# Nanobody variants against a DinB family protein

A tryptophan on a helix was the landmark of this site, which also took in a cluster of histidines, a largely nonpolar patch of strands and neighbouring loops. The target was a DinB family protein from Planctomycetota, and the binder was a nanobody. Nothing here was measured; every structure and outcome was computed.

Target sequence: MSVSSTSIASIMLPEFDREMACTRKILEKVPADKLEWKANESLHTLGWNANHVAEIVGWTQFIIDEDVFNLAPVDGPAYETPSLSDPAKIIEAFDQNVSLARAALERTSDETMGEMWTMKAGEQTLMTITKGECLRTWVFNHTVHHRGILSVYLRMLGVADATAYG

Starting nanobody: ELQLVESGGGLVQAGGSLTVSCAASGDDIPLYNLGWSRQAPGKERELVAEIDVIGKTNYADTVKGRFTISRDNAKNTLYLQMNSLKPEDTAMYYCAAQFFIDGDSRDHWGQGTQVTVSG

Here is the predicted structure of the unmutated complex.
Amino acid sequence: MSVSSTSIASIMLPEFDREMACTRKILEKVPADKLEWKANESLHTLGWNANHVAEIVGWTQFIIDEDVFNLAPVDGPAYETPSLSDPAKIIEAFDQNVSLARAALERTSDETMGEMWTMKAGEQTLMTITKGECLRTWVFNHTVHHRGILSVYLRMLGVADATAYG
Amino acid sequence: ELQLVESGGGLVQAGGSLTVSCAASGDDIPLYNLGWSRQAPGKERELVAEIDVIGKTNYADTVKGRFTISRDNAKNTLYLQMNSLKPEDTAMYYCAAQFFIDGDSRDHWGQGTQVTVSG
């Protein structure tokens, strides 16, 4: 019977590599001339979804390295969601975020994964959870969630081979 | 579950002012991006104004400079101050909320409050 000497990060790293490669395949399919397209009036544009997919993985190192992230710090600039209008720039940002995220996952520990992480907006606490749960839910699962949406949008637009796993 | 109830609609003369309110209950409203949309008869619903969890606002071009969105998290209430009203502002005004992290889907909507601008 295996006694766990396996770290959370060592389980997550193979998943990270596979899922980010799959995610990149979807981002590569985003047509430059359709970024303003919407599936309906209440939904974000294709371009917003592509930027968001590239953005999410970029949260990884901050979750691991910081205990608090403030979207609107009193003494600094507010967090800005990316709005890149060039798919090549979106992929470049994604690749940089993946590289930084992977490095953070390699250096972290189970002790760090058990530490609390807090997101704030000014003085308002938005959530407090462990770093491990934050990475699981708001990076890994959240990437797959929005990638799935993006894949459906690409298929609605007639883009061939808009599939992550095939 | 988050619930939203609009109030403050009514009849107002062109050039007048009106404040509509949206009372929220059932969940932590500071965790939501909030907004107002409107739908005139025979038209598509359109975004009017929004305010996110950090207080950043955005307005439709047709209302910039005339309308002001604000939120009072302590009172769980969203407001829309409408000044210099025009007949084309006549619409059902809907309050909406979206959980701050999930930027795509599962919007919460109120039932709406009617604003009618005459003159």
């Amino acid at each position: 019977m295996s006694v766990s000497s396996t770290s959370i990060a060592s389980i997550m790293l193979p998943e990270f590599d596979r899922e980010m490669a799959c995610t990149r395949k979807i981002l590569e399919k985003v047509p430059a001339d359709k970024l303003e397209w919407k599936a309906n009036e209440s939904l974000h544009t294709l371009g917003w979804n592509a930027n968001h997919v590239a953005e999410i993985v970029g949260w990884t190192q901050f979750i691991i390295d910081e205990d608090v992230f403030n979207l609107a710090p009193v003494d600094g600039p507010a967090y800005e969601t990316p709005s890149l209008s060039d798919p090549a720039k979106i992929i470049e940002a994604f690749d940089q975020n993946v590289s930084l995220a992977r490095a953070a996952l390699e250096r972290t520990s189970d002790e760090t994964m058990g530490e609390m992480w807090t997101m704030k907006a000014g003085e308002q606490t938005l959530m407090t959870i462990t770093k491990g749960e934050c990475l699981r839910t708001w990076v890994f699962n959240h990437t797959v969630h929005h990638r799935g949406i993006l894949s459906v949008y690409l298929r609605m637009l007639g883009v061939a081979d808009a599939t992550a796993y095939g | 579950e988050l619930q939203l109830v609009e109030s403050g609609g009514g009849l107002v003369q062109a050039g007048g002012s009106l404040t509509v309110s949206c009372a929220a209950s059932g969940d932590d409203i500071p965790l939501y991006n909030l907004g107002w949309s409107r739908q005139a008869p025979g038209k598509e619903r359109e975004l009017v104004a929004e305010i996110d969890v950090i207080g950043k606002t955005n307005y439709a071009d047709t209302v910039k400079g005339r309308f002001t969105i604000s939120r009072d998290n302590a009172k769980n209430t969203l407001y829309l101050q409408m000044n210099s009203l025009k007949p084309e502002d006549t619409a059902m005004y809907y309050c909406a909320a979206q959980f701050f992290i999930d930027g795509d889907s599962r919007d919460h909507w109120g039932q709406g409050t009617q604003v009618t601008v005459s003159g």

Numbering ran sequentially along each chain, with no antibody scheme. Every change was made in the nanobody, on the best design so far.

In the starting model, CDR1 residue L31 rested on target L126. In CDR2, I54 lay against target L71, A72 and A121, and K56 formed a salt bridge with target E80. CDR3 placed F99 on target W138, F100 on target M119 and L126, and I101 on target W138 and H142. Its G103 backbone and D104 hydrogen-bonded to target H44 and Y153, respectively.

## The histidine cluster and the L71 loop

Trial 1 changed D to S at position 102, and predicted binding to the target was lower. The aspartate had only grazed target H142, H145 and H146, yet the serine variant could not be placed with confidence. Such light contacts did little to explain the loss.

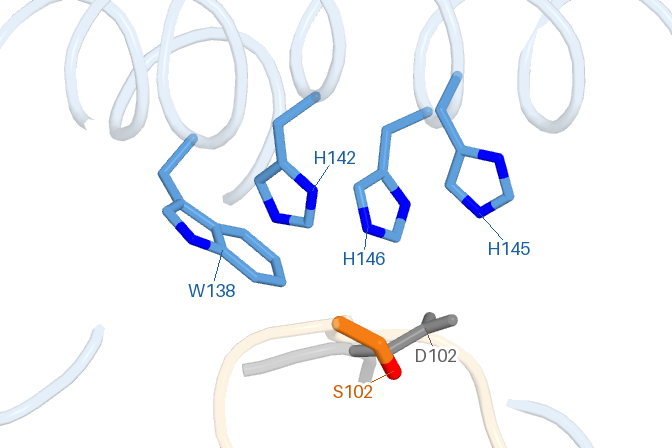
D to S at position 102, with the old side chain gray, the new one orange, and target W138, H142, H145 and H146 blue. These views use one predicted model apiece and draw its polar contacts as dashes; the text counts only contacts that most of the models share.

Under trial 2, I to W at position 54 and I to L at position 101, predicted affinity went down sharply. The isoleucines had met separate patches, around target L71 and W138, and the variant had no reliable pose. Both replacements were hydrophobic, so size or shape was the likelier problem, though neither change could be singled out.

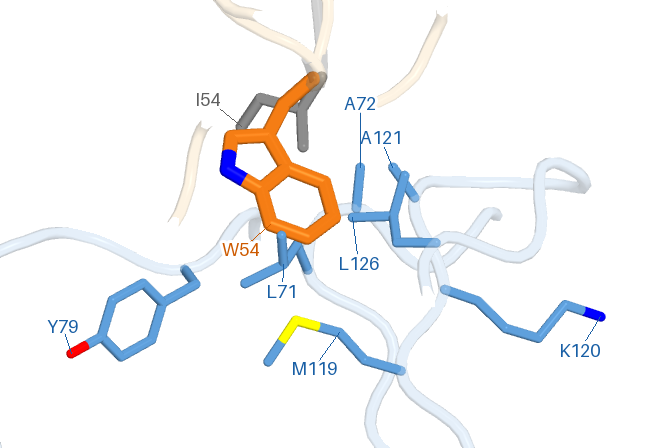
I to W at position 54, laid onto the earlier design's pose, near target L71, A72, Y79 and A121.

Trial 3 combined D to S at position 102, D to N at position 104 and S to G at position 105. Modelled binding was better than that of the best design so far, and all three changes were carried forward.

Binder S102 now lay against target W138. N104 kept the hydrogen bond to target Y153, added one to target N49 and touched target I149. G105 brushed target S42, L43 and H44, where serine had made no lasting contact. Binder I101 also reached target W59, and binder R106 engaged target E41 and S42. Shedding two negative charges and gaining a flexible glycine may have let CDR3 settle closer. Since S102 alone had ranked lower, its effect appeared to depend on its neighbours.

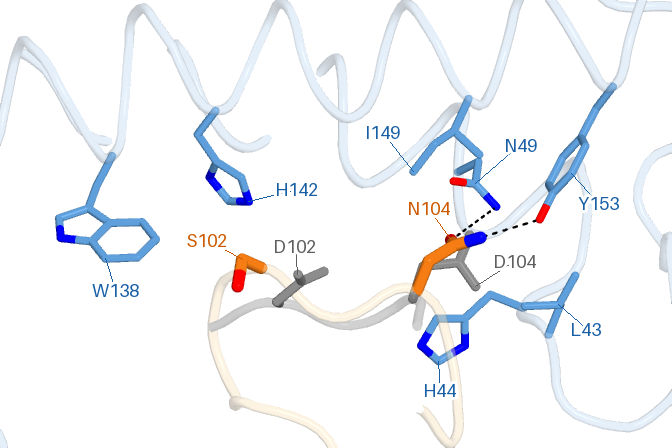
D to N at position 104 and D to S at position 102, with target N49, W138, I149 and Y153.

Trial 4 indicated that G to L at position 105 would probably compromise binding severely. Glycine had skimmed the target loop from S42 to H44, and with leucine no dependable arrangement emerged. The side chain may have lacked room, or the backbone may have needed a bend that glycine adopts more easily.

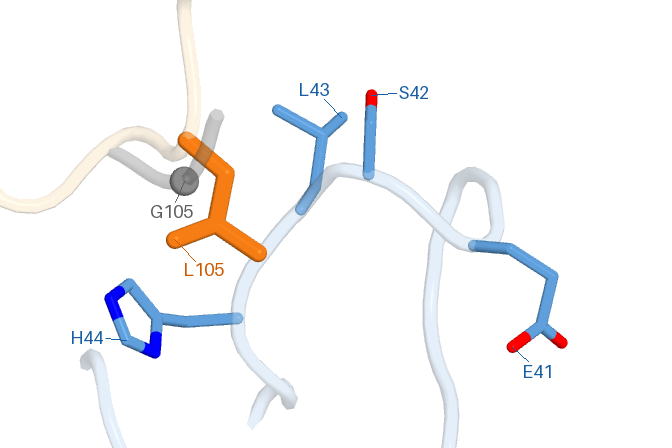
G to L at position 105, beside target E41, S42, L43 and H44.

For trial 5, L to Q at position 31, I to P at position 54 and G to L at position 105, computed binding was far lower. Binder L31 had touched target L126, and I54 the patch at target L71, but the variant's placement was uncertain. L105 alone had already caused a large loss, so little could be learned about glutamine or proline.

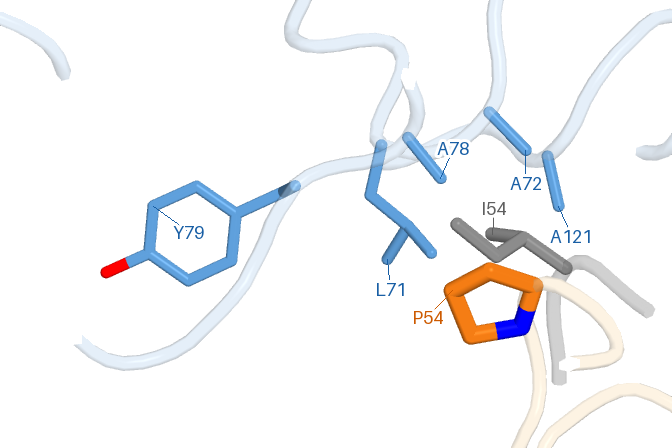
I to P at position 54, with target L71, A72, A78, Y79 and A121.

Under I to N at position 101, in trial 6, expected affinity dropped steeply. Isoleucine had lain against target W59 and W138 while its backbone bonded to target H142. The variant gave no trustworthy pose, plausibly because a polar amide is a poor partner for two broad aromatic rings.

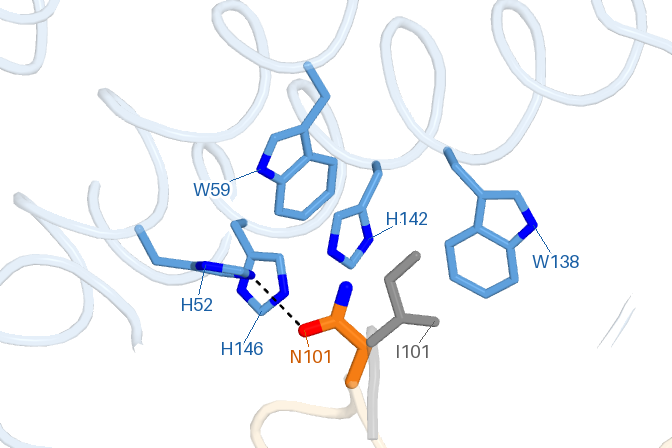
I to N at position 101, among target W59, W138 and H142.

Trial 7 made I to W at position 54 alone, and predicted binding was far worse than that of the best design so far. Isoleucine's contacts with target L71, A72 and A121 gave way to an unresolved interface. The indole was probably too bulky for this patch, which could also have accounted for trial 2.

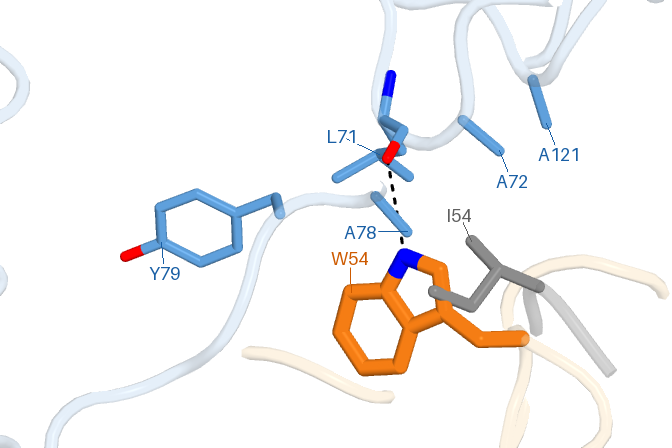
I to W at position 54, facing target L71, A72, A78, Y79 and A121.

## Around target H44 and W138

Trial 8 changed L to W at position 31, Q to S at position 98 and S to W at position 102, a set predicted to impair binding badly. The original residues had, respectively, touched target L126, hydrogen-bonded to target H44 and touched target W138. No convincing pose remained. Serine may have been too short to reach the histidine, or either tryptophan too large.

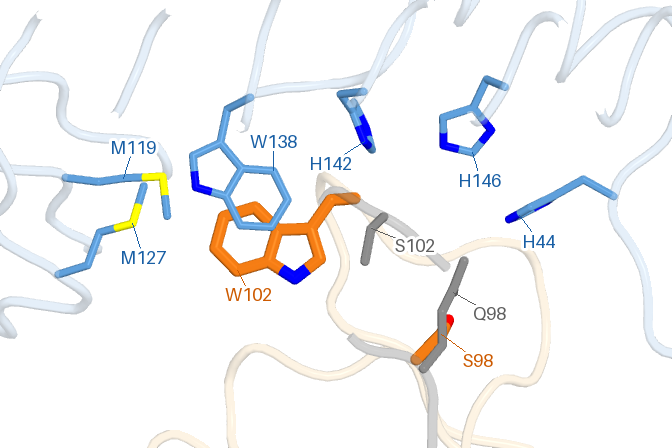
S to W at position 102 and Q to S at position 98, with target H44, W138 and H142.

For trial 9, Q to E at position 98 and F to D at position 99, predicted binding was higher, and both changes were kept. Binder E98 retained the hydrogen bond to target H44 and also pressed against that residue, whereas D99 gave up phenylalanine's contact with target W138. Binder P30 gained target Q124, and binder I101 traded target W59 for M127. A carboxylate can pair well with histidine, which made E98 the more plausible contributor, but the trial did not separate the two.

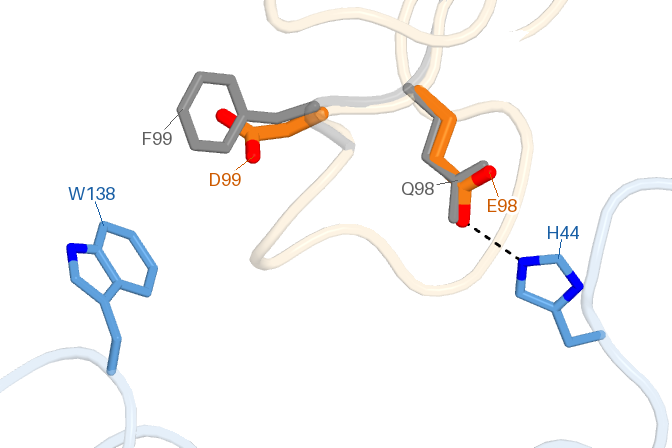
Q to E at position 98 and F to D at position 99, with target H44 and W138.

Under trial 10, I to F at position 54, modelled affinity went down. Phenylalanine touched target L71 and A72 just as isoleucine had, so the contacts did not explain the result. A flat ring may have fitted less snugly than a compact, branched chain.

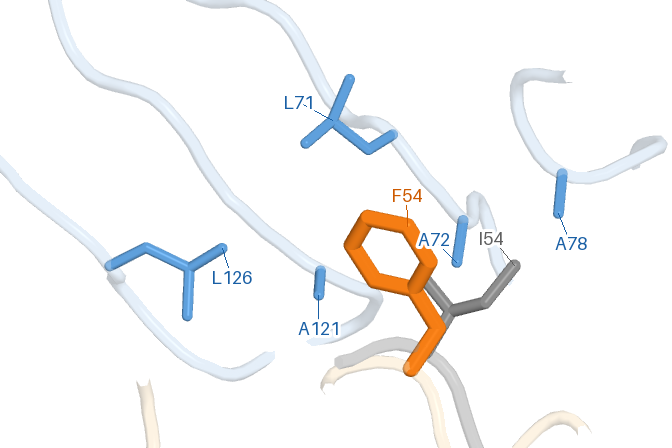
I to F at position 54, near target L71, A72, A121 and L126.

After F to M at position 100 and G to S at position 105, in trial 11, computed binding was much worse than that of the best design so far. Binder F100 had spanned target L71 and M119, and G105 had sat lightly on the loop at target S42. The variant could not be positioned reliably. Losing the rigid ring, crowding that loop, or both could have been responsible.

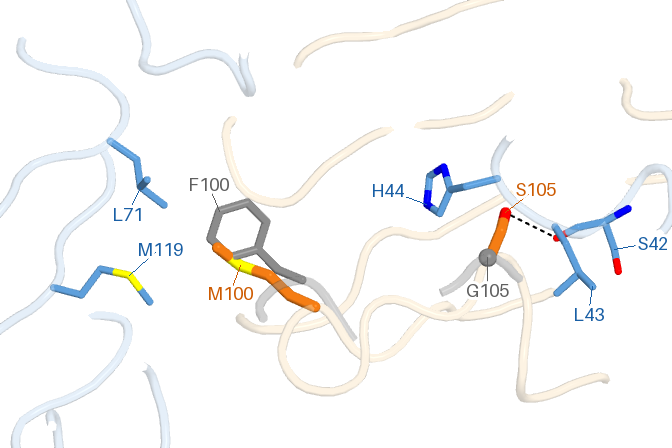
G to S at position 105 and F to M at position 100, with target S42, H44, L71 and M119.

Trial 12 suggested that V to I at position 53, E to N at position 98 and N to D at position 104 would probably weaken binding greatly. Binder V53 had only brushed target L71 and A121, while E98 had held target H44. Binder N104 had bonded to target H44, N49 and Y153 and leaned on target H146 and I149. With no credible pose to inspect, the shorter reach at 98 and the restored charge at 104 were suspects only.

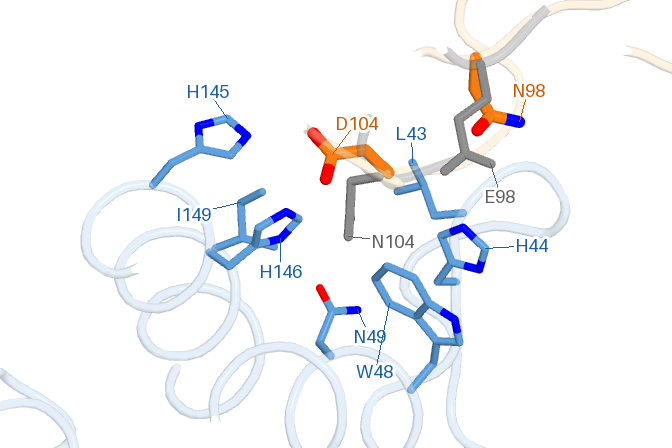
N to D at position 104 and E to N at position 98, with target H44, N49, H146 and I149.

For E to H at position 98, alone in trial 13, predicted binding was far lower. Glutamate had both hydrogen-bonded to and lain against target H44, and the histidine variant found no settled position. A mostly neutral ring presumably could not reproduce the reach and geometry of glutamate or glutamine.

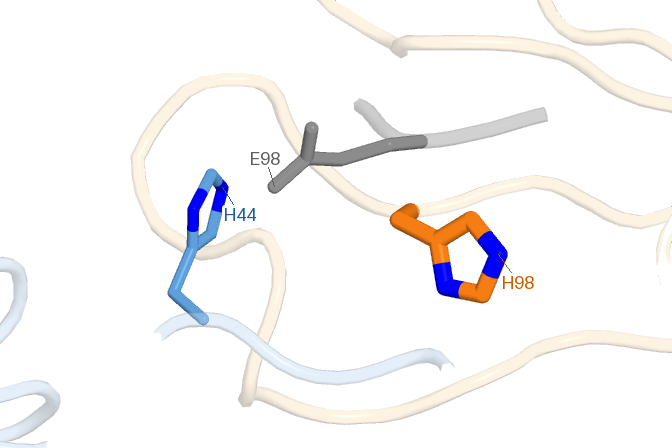
E to H at position 98, opposite target H44.

Trial 14 changed E to Q at position 98, I to Y at position 101 and R to N at position 106, and computed affinity fell a long way. Q98 kept the contacts with target H44. Y101 stayed on target W138 and added contacts with target H142 and H146, but left target M119 and M127. N106 preserved the backbone pairing with target S42 while losing arginine's packing there and its salt bridge and hydrogen bond to target E41. Lost nonpolar contact at 101 or lost charge pairing at 106 may have outweighed gains elsewhere, such as binder I54 touching target A121.

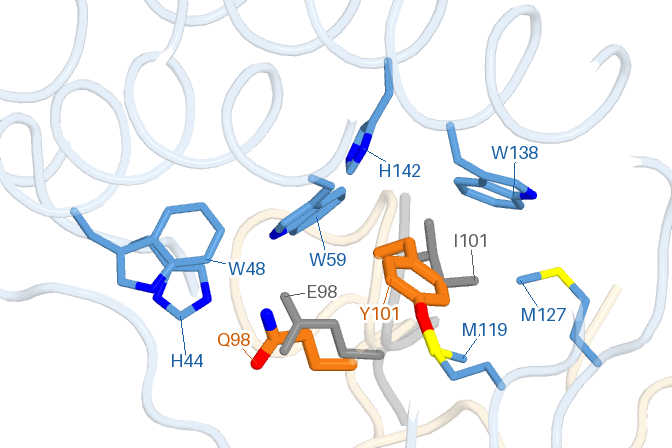
I to Y at position 101 and E to Q at position 98, with target H44, M119, M127, W138 and H142.

## The L126 strand and the target tryptophans

After L to N at position 31, in trial 15, predicted binding was better than that of the best design so far, and the change was retained. Asparagine rested on target L126, as leucine had. Elsewhere, binder F100 gained target L126, and the S102 backbone bonded to target H146. Binder N104 exchanged its contacts with target H44, N49 and I149 for a hydrogen bond to target H145. The benefit may have come from a reseating of the binder, since the local contact did not explain it.

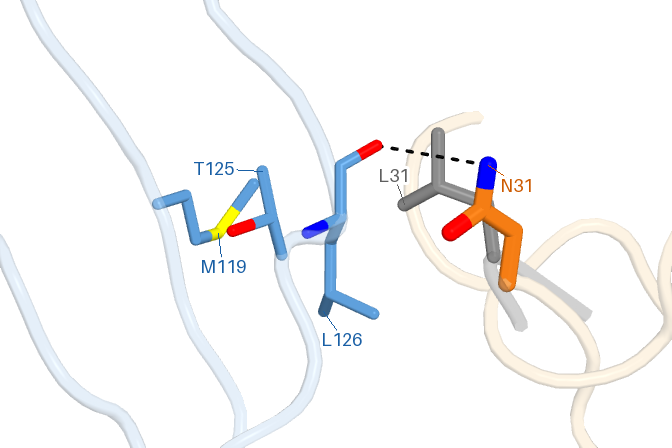
L to N at position 31, beside target M119, T125 and L126.

Trial 16 indicated that D to F at position 99 would probably improve binding, and this return to the starting residue was kept. Aspartate had lacked a stable partner, whereas phenylalanine lay against target W138. Binder V53, F100 and I101 gained target L126, M127 and W59, respectively, although E98 lost its packing on target H44 and F100 left target L71. An aromatic ring seemed to suit the tryptophan, implying that trial 9 had improved despite D99.

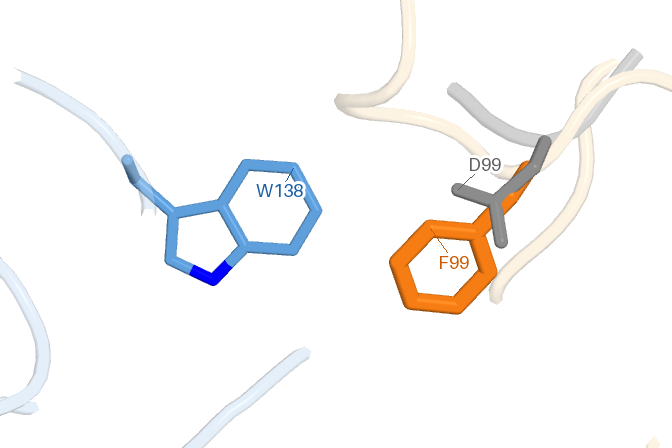
D to F at position 99, next to target W138.

For trial 17, I to Y at position 54 and I to R at position 101, modelled binding was far lower. Y54 kept target L71 but exchanged target A72 and A121 for Y79. R101 kept target W138 and the backbone bond to target H142 but lost target W59. Despite added contacts from binder E98 and S102, N31 and V53 came off target L126, and F100 off target M127. A bulky ring at 54 or a charge at 101 may have pushed the binder away from the strands.

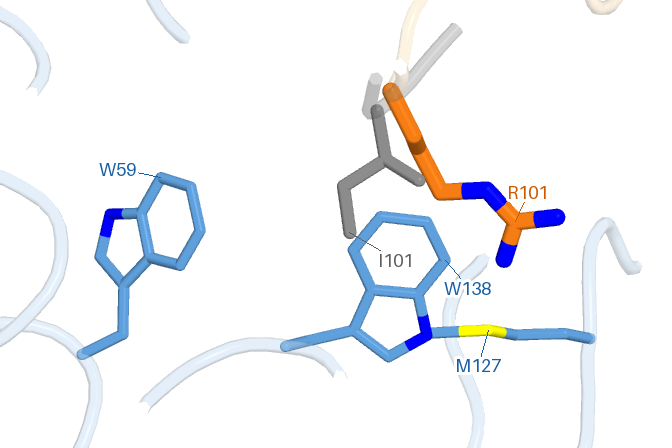
I to R at position 101, with target W59, M127 and W138.

## The whole interface

The best design overall came from trial 16. Its predicted binding was far better than that of the start, and its interface was modelled with confidence. It differed from the start in carrying N31, E98, S102, N104 and G105.

Final nanobody: ELQLVESGGGLVQAGGSLTVSCAASGDDIPNYNLGWSRQAPGKERELVAEIDVIGKTNYADTVKGRFTISRDNAKNTLYLQMNSLKPEDTAMYYCAAEFFISGNGRDHWGQGTQVTVSG

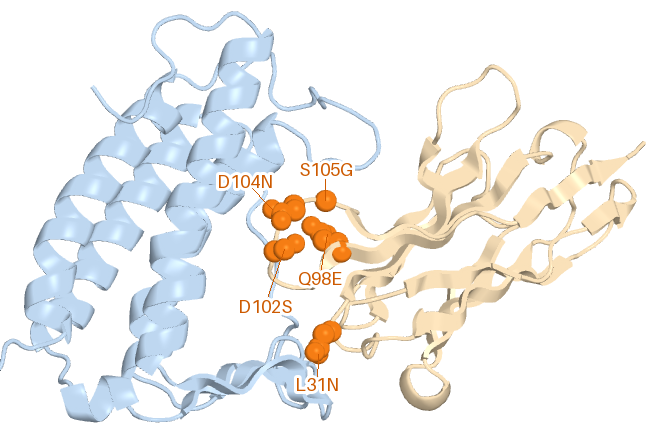
The final complex, with the target pale blue, the binder pale orange and side chains that differ from the start as orange spheres.

The predictions favored a hydrophobic core in CDR3: F99 on target W138, F100 on target M119, L126 and M127, and I101 on target W59 and W138. In CDR2 they favored compact, branched I54 against target L71, A72 and A121. In CDR1, the small amide N31 touched target L126 and, in the final model, hydrogen-bonded to its backbone.

Polar partners were preferred for the target histidines: binder E98 for H44, the backbones of binder I101 and S102 for H142 and H146, and binder N104 for H145. S102, N104 and G105 were favored as a set. Binder K56 and framework R45 formed salt bridges with target E80 and E41, respectively, though neither was varied.

The clearest things to avoid, by prediction, were aromatic rings at binder position 54, histidine at 98, aspartate at 99, asparagine at 101 and leucine in place of glycine at 105. Leucine, tyrosine and arginine at 101 also appeared only in poorly ranked variants, but always alongside other changes.